Student: The target is Immunity protein 51 of a polymorphic toxin system, from Actinomycetes.

Target sequence: MTDPSYKVGGVTDRSTYAPFVFFEYDHRPGTYCLMLSDDCMADTAPVFKECDREGDGGGWNGVARSSLESRSPDLAPLITLESEPNMFVALSEDPFALQTLARYLQEAFQTPPILRALINTASPAWFA

Starting minibinder: PRLSPRFGDDVFVASAEELRALDRGEPSEDLARRVREFGEAQGNLKLLIALLRAIERDYARTQ

Backbone model:
Amino acid sequence: MTDPSYKVGGVTDRSTYAPFVFFEYDHRPGTYCLMLSDDCMADTAPVFKECDREGDGGGWNGVARSSLESRSPDLAPLITLESEPNMFVALSEDPFALQTLARYLQEAFQTPPILRALINTASPAWFA
Amino acid sequence: PRLSPRFGDDVFVASAEELRALDRGEPSEDLARRVREFGEAQGNLKLLIALLRAIERDYARTQ
């Protein structure tokens, strides 16, 4: 076998944590990904701008760390943030940890006062 | 351990080399067409591209 094939779209949860997408990596079974693409970030960019932050993948890194540290600090070591400017990415081998983060982030996405609070209480170092 | 329910047989399949080419902005014409057609059929081309990039970057990182 010269190259492995990858499958996308078969087992991808696009609805439970919308606009965040939750799925397991086919190439690395047991590893789960929570993702937000940049086309969805426009909706929240004004809230980040009000807080003097970019509403990009780095911005959502800061929010993710803020929500974990304030609400479920025991889960923070189980989650790795691998975001880039055009996409937020969180990885974990513990799907419960990642789904918990997904609910926190969906709430923040939908609720500007919660998002502002998370941005404003986050360490500036978490936004890069 | 896998997400349920599946989307049935609606899956996009590509090789690791094809995903690397896509990430470099140099997909073959065939790959580019397959990506556009599947993304449009699924109603979110940008999401498909983001998923493919996340997968490729994780694969490359774990080599």
């Amino acid at each position: 076998m010269t190259d492995p094939s990858y499958k996308v779209g078969g087992v991808t949860d696009r609805s439970t944590y919308a606009p965040f997408v939750f799925f397991e990596y086919d190439h690395r079974p047991g590893t789960y990904c929570l993702m937000l693409s940049d086309d969805c970030m426009a909706d929240t960019a004004p809230v980040f701008k009000e807080c003097d932050r970019e509403g990009d993948g780095g911005g959502w890194n800061g929010v993710a760390r803020s929500s974990l540290e304030s609400r479920s600090p025991d889960l923070a070591p189980l989650i790795t943030l691998e975001s880039e400017p055009n996409m937020f990415v969180a990885l974990s081998e513990d799907p419960f940890a990642l789904q918990t983060l997904a609910r926190y982030l969906q709430e923040a996405f939908q609720t500007p006062p919660i998002l502002r609070a998370l941005i404003n209480t986050a360490s500036p170092a978490w936004f890069a | 351990p896998r997400l349920s329910p599946r989307f049935g047989d609606d899956v996009f399949v590509a090789s690791a080399e094809e995903l690397r080419a896509l990430d470099r902005g140099e997909p073959s014409e065939d790959l580019a067409r397959r990506v556009r057609e599947f993304g449009e059929a699924q109603g979110n081309l940008k999401l498909l591209i983001a998923l493919l990039r996340a997968i490729e970057r994780d694969y490359a990182r774990t080599q």

All structures and binding effects discussed here are computed predictions, not measurements.

The first trial changes the binder's P to Y at position 1 and T to A at position 62. What happens?

Tutor: It ranks far worse than the start, which remains the running best. Binder P1 has no stable contact, while T62, in helix 3, rests against target R28. The variant cannot be placed reliably on the target, so its contacts cannot tell us which change is responsible.

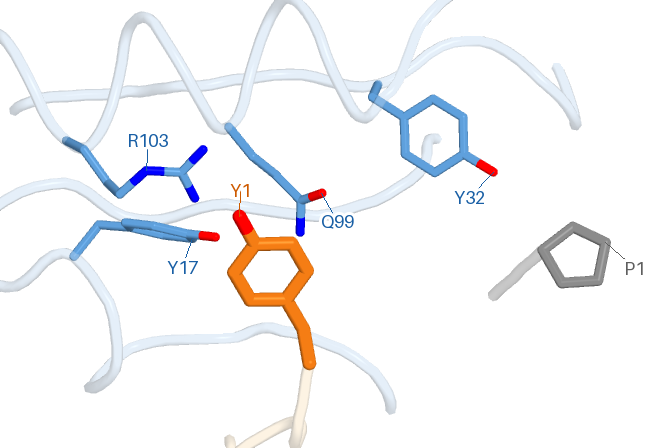
P to Y at position 1, overlaid on the earlier pose, with the old side chain gray, the new one orange and target Y17, Y32, Q99 and R103 blue. Throughout, dashed lines are the polar contacts of just the one model drawn; the description keeps to bonds found in a majority of the models.

Student: What about A to K at position 41 with A to R at position 50?

Tutor: The modelled interface improves, and both changes enter the running best. Position 41 makes no lasting contact either way. In helix 3, A50 meets only target M35, whereas arginine also reaches S37, N86 and M87, hydrogen-bonds to the N86 backbone and forms a salt bridge with D38. Its length and positive charge probably explain the gain.

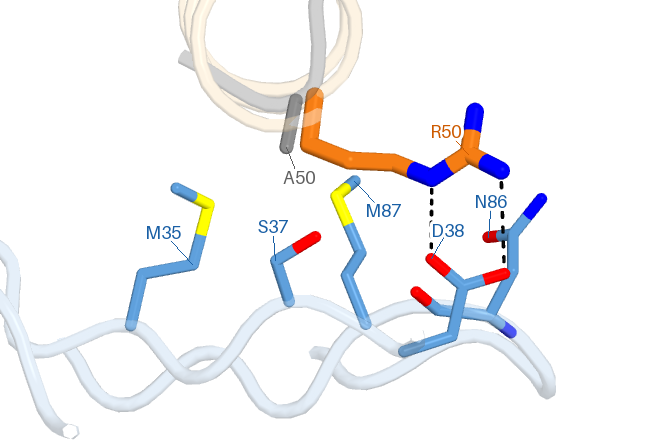
A to R at position 50, with target M35, S37, D38, N86 and M87.

Student: And next door, L to M at position 51?

Tutor: This comes out ahead in the prediction and is kept. Leucine touches target F23 and M35; methionine retains both and adds V8. Binder F12 and A14, in strand 2, also gain backbone hydrogen bonds to target V8 and Y6. A flexible, unbranched side chain may fit this hydrophobic patch more easily.

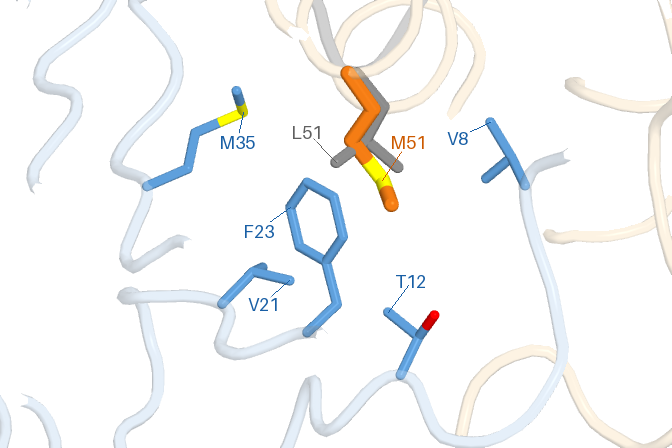
L to M at position 51, with target V8, F23 and M35.

Student: How do R to N at position 50 and A to F at position 54 fare?

Tutor: They rank far worse than the running best. Asparagine hydrogen-bonds to target S37 but loses the D38 salt bridge. Phenylalanine reaches beyond target M87 to M35, E84 and V89, yet the binder shifts and its F12 loses a backbone bond. Lost charge, added bulk or both could be responsible.

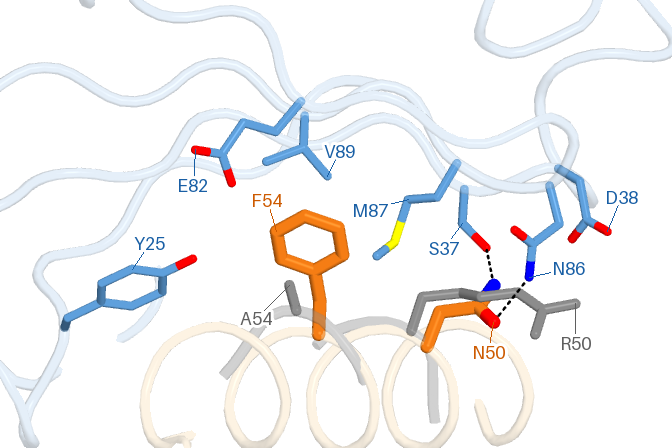
R to N at position 50 and A to F at position 54, with target S37, D38, M87 and V89.

Student: What follows from E to K at position 17 and F to W at position 38?

Tutor: The modelled interface deteriorates. Lysine removes a like-charge pairing between helix 1 and target D3 but finds no partner. In helix 2, tryptophan loses phenylalanine's faint contact with target V8, and binder F7 leaves V8 too. Poorer packing there may outweigh any electrostatic relief.

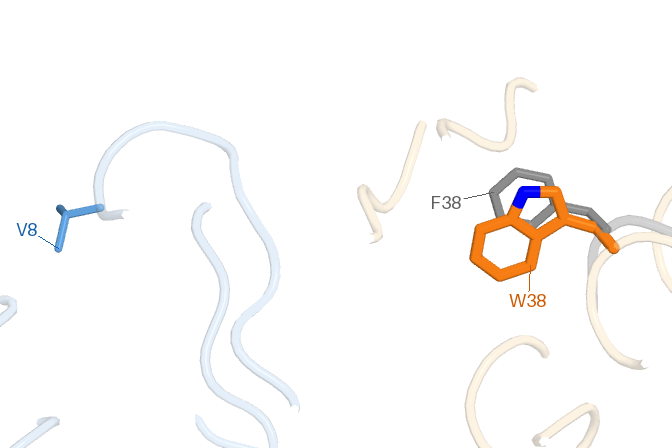
F to W at position 38, with target V8.

Student: Take F to L at position 7, L to V at position 47 and R to M at position 61.

Tutor: That trial falls far behind in the prediction. Binder F7 lies against target V8, T12 and R14, and binder L47 against R14 and V21; their smaller replacements only graze the surface. Methionine also gives up the salt bridge to target E82. Any of these losses could matter.

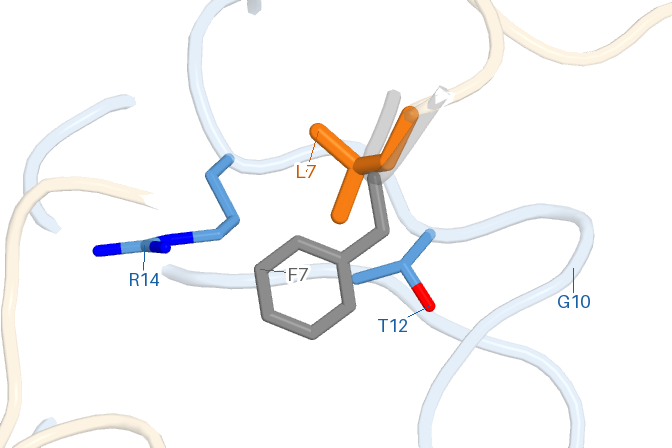
F to L at position 7, with the old binder overlaid on the new pose near target G10, T12 and R14.

Student: And A to L at position 16 with R to A at position 57?

Tutor: The ranking is about the same, so neither is kept. Leucine loses alanine's contacts with target P4 and Y6, and position 57 loses salt bridges to target E82 and E84. Binder R53 and R61 gain packing against those glutamates, which may compensate.

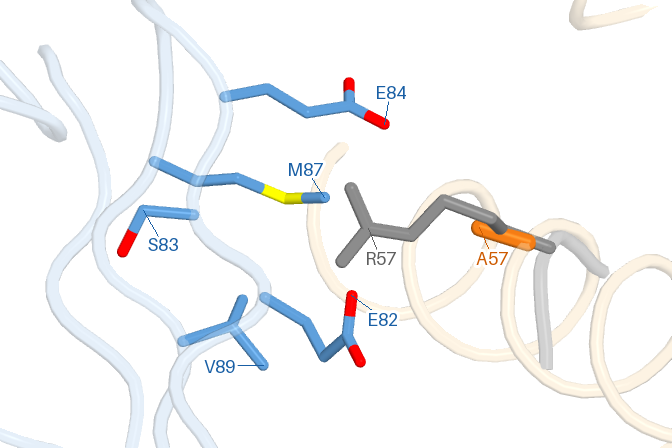
R to A at position 57, with target E82, E84 and M87.

Student: What do L to Y at position 48 and Y to I at position 59 do?

Tutor: The modelled interface deteriorates sharply. Position 48 trades hydrophobic contact with target V8 for a hydrogen bond to R14. Isoleucine at 59 still meets target Y6 and H27 but misses P4, and binder I55 leaves target F23. The new bond apparently cannot repay the lost packing.

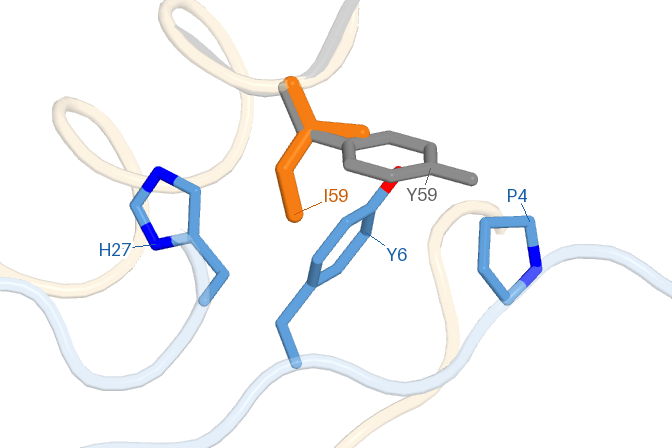
Y to I at position 59, with target P4, Y6 and H27.

Student: How about R to A at position 50 and D to H at position 58?

Tutor: The pair ranks far worse, with no dependable binding pose. In the running best, R50 pairs with target D38, while binder D58 pairs with target R28 and hydrogen-bonds to H27. Removing both charges plausibly strips helix 3 of its anchors.

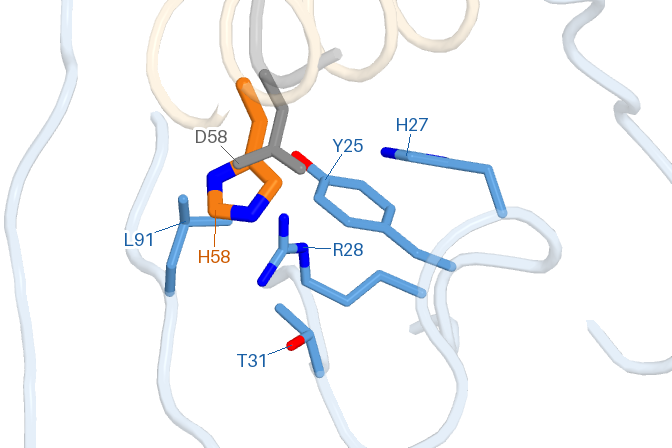
D to H at position 58, with target Y25, H27 and R28.

Student: What if R to A at position 50 comes with S to T at position 15?

Tutor: It comes out behind in the prediction. Serine and threonine both merely skim the target around Y6. Alanine keeps target M35 but loses arginine's wider reach and the salt bridge to D38, which seems the likelier cause.

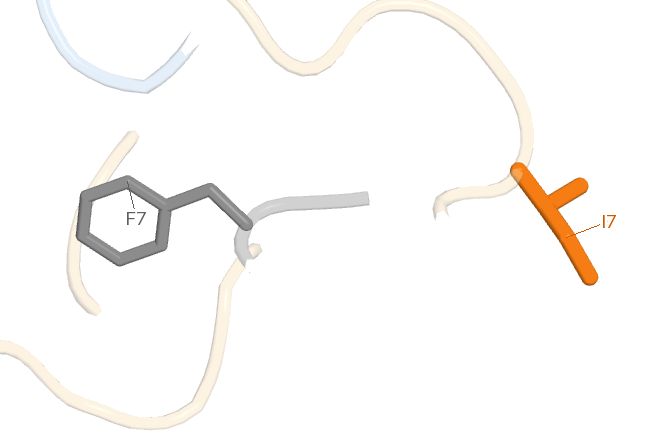
F to I at position 7, with the old binder overlaid on the new pose.

Student: Before that pair in the series comes F to I at position 7, A to W at position 14 and E to V at position 56. How does that trial compare?

Tutor: It ranks worse than the same running best. Isoleucine loses F7's hold on target V8, T12 and R14. Tryptophan keeps the backbone bond to target Y6 and adds packing against Y6 and V8, while position 56 stays out of steady contact. Losing the ring at 7 may outweigh that gain. Neither this trial nor the pair at 15 and 50 is carried forward.

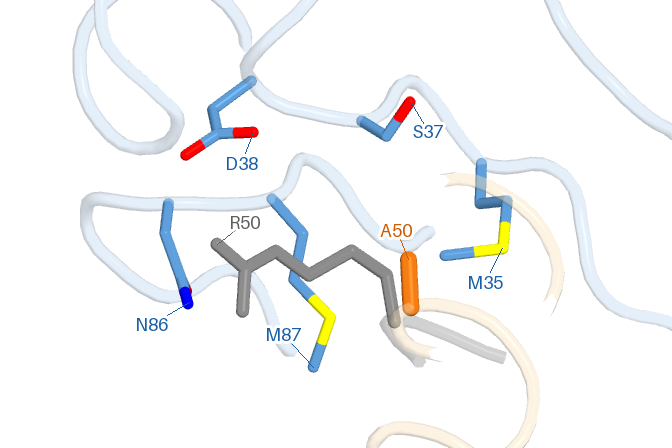
R to A at position 50, with target M35, S37, D38, N86 and M87.

Student: What about L to N at position 3, V to I at position 13 and R to E at position 61?

Tutor: The prediction puts it far behind. Position 3 has no steady partner either way, and isoleucine settles against target K7. Glutamate at 61 turns a salt bridge with target E82 into a meeting of negative charges, a plausible source of the damage.

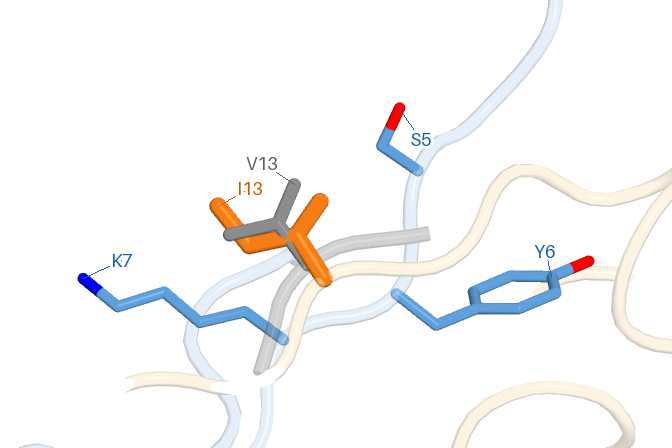
V to I at position 13, with target S5, Y6 and K7.

Student: And R to F at position 53 with E to W at position 56?

Tutor: It ranks about level, and the running best stands. Phenylalanine keeps the contact with target M87 but loses the salt bridge to E84, suggesting that this bridge is dispensable. Position 56 again finds no partner.

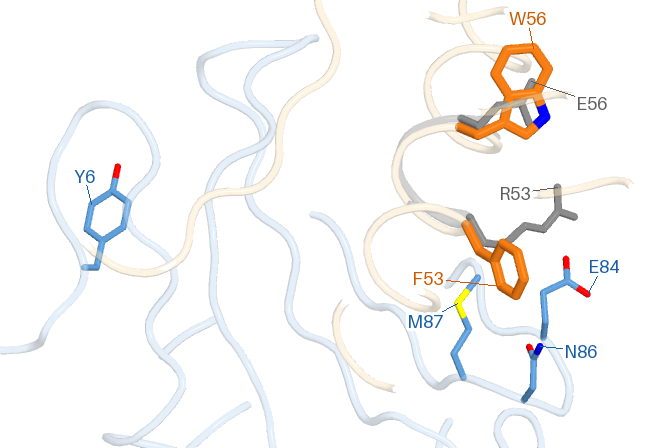
R to F at position 53 and E to W at position 56, with target Y6, E84, N86 and M87.

Student: Consider A to S at position 14, M to Y at position 51 and R to Q at position 53.

Tutor: Here the modelled interface deteriorates greatly. Binder positions 12 and 14 lose their backbone bonds to the target. Tyrosine keeps target V8 and F23 but loses M35, and glutamine drops the E84 bridge and only brushes M87. A rigid, polar-tipped ring may suit position 51 poorly, though its effect is not isolated.

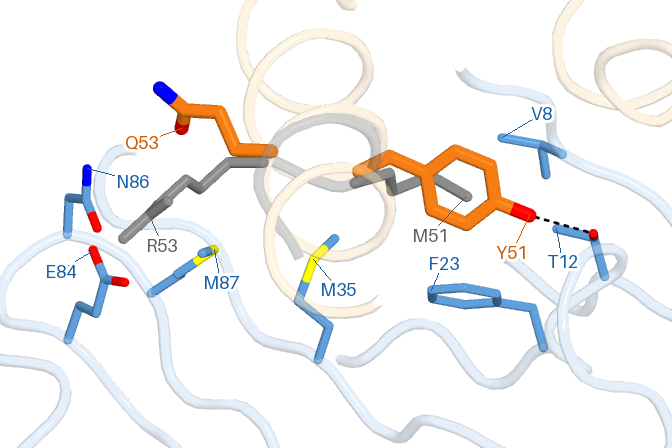
M to Y at position 51 and R to Q at position 53, with target V8, F23, M35, E84 and M87.

Student: What does K to H at position 46 do alone?

Tutor: The ranking hardly moves, so lysine stays. Histidine replaces the salt bridge to target D38 with a hydrogen bond and still touches D39. A polar partner seems sufficient at this end of helix 3.

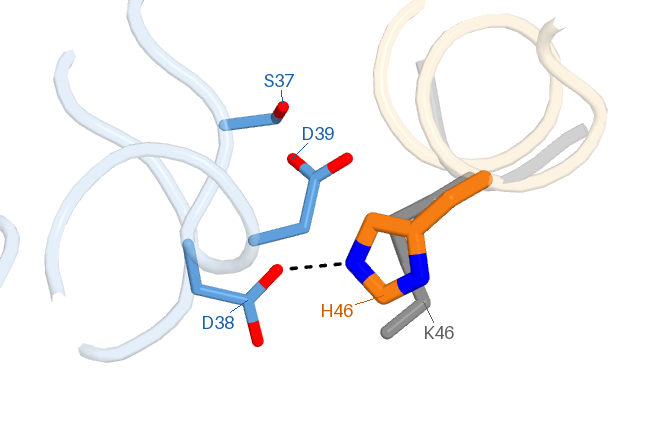
K to H at position 46, with target S37, D38 and D39.

Student: And N to D at position 44 with R to A at position 50?

Tutor: This ranks far worse. The binder's loop asparagine, which just brushes target D39, becomes a negative charge beside it, while alanine loses the bridge to D38. The pose also shifts. Both changes plausibly make the binder a poorer match for this acidic patch.

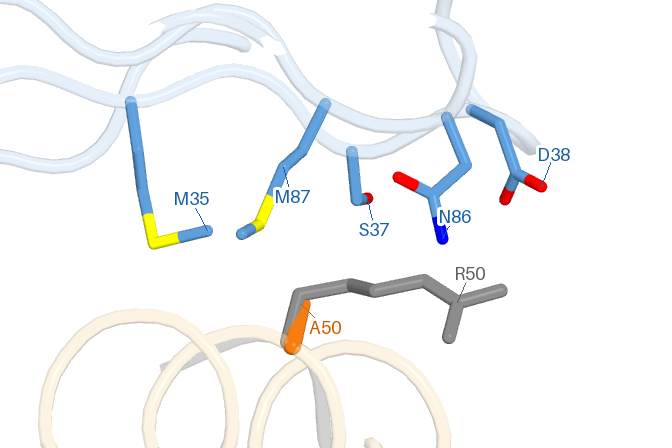
R to A at position 50, with target M35, S37, D38, N86 and M87.

Student: What comes of P to A at position 5, E to D at position 17 and E to Y at position 56?

Tutor: The design comes out ahead in the prediction and becomes the running best. None of the new residues holds a steady contact; proline's light touch on target G10 and the like-charge pairing with target D3 both disappear. The pose shifts, and binder L3, S4 and R6 gain contacts with target H27, D26 and T12 respectively, while contacts with target K7 and V8 are lost. The contacts do not reveal which change drives this.

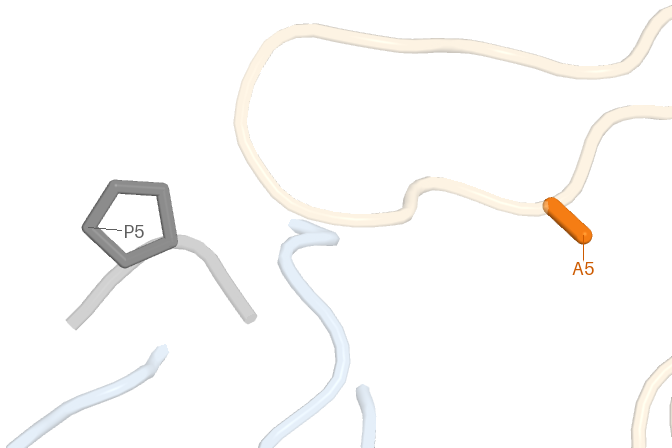
P to A at position 5, with the old binder overlaid on the new pose.

Student: How do L to V at position 3 and K to G at position 46 compare?

Tutor: They rank worse. The shorter valine scarcely reaches target H27, and glycine loses lysine's contacts with target D38 and D39. Glycine may also loosen the helix.

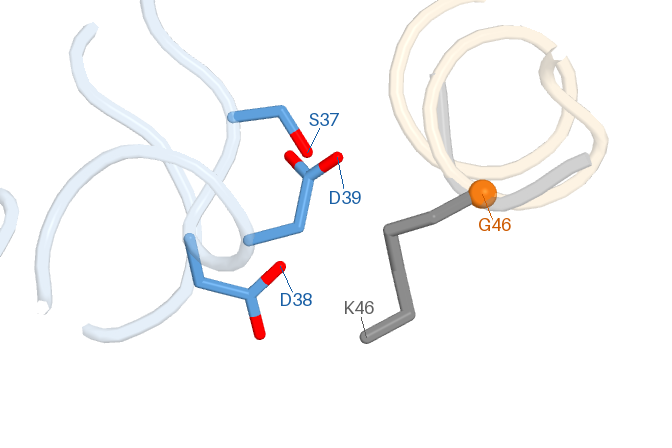
K to G at position 46, with target S37, D38 and D39.

Student: Which design is best overall, and what does this target want?

Tutor: The best carries A5, D17, K41, R50, M51 and Y56. It ranks far better than the start, with a confidently predicted interface.

Its sequence: PRLSARFGDDVFVASADELRALDRGEPSEDLARRVREFGEKQGNLKLLIRMLRAIYRDYARTQ

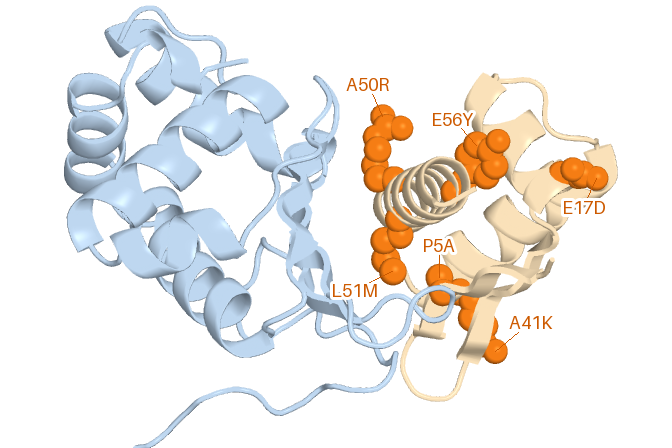
The final complex, with the target pale blue, the binder pale orange and side chains that differ from the start as orange spheres.

The predictions favor a helix 3 with a hydrophobic centre and matching charges around it. Binder L47, M51, A54 and I55 cover target V21, F23, Y25, M35 and M87, with methionine preferred to leucine at 51. Near target D38 and D39, they favor arginine at 50 and lysine or histidine at 46. Further along, binder D58 pairs with target R28, and binder R61 with target E82. Outside the helix, they favor phenylalanine at 7, against target R14. The salt bridges from binder positions 53 and 57 appear more negotiable.

The predictions disfavor acidic residues at 44 or 61, smaller side chains at 7, 47 or 50, glycine at 46, and bulky rings at 48, 51 or 54. Those warnings come from combined changes, so each is an inference about its position.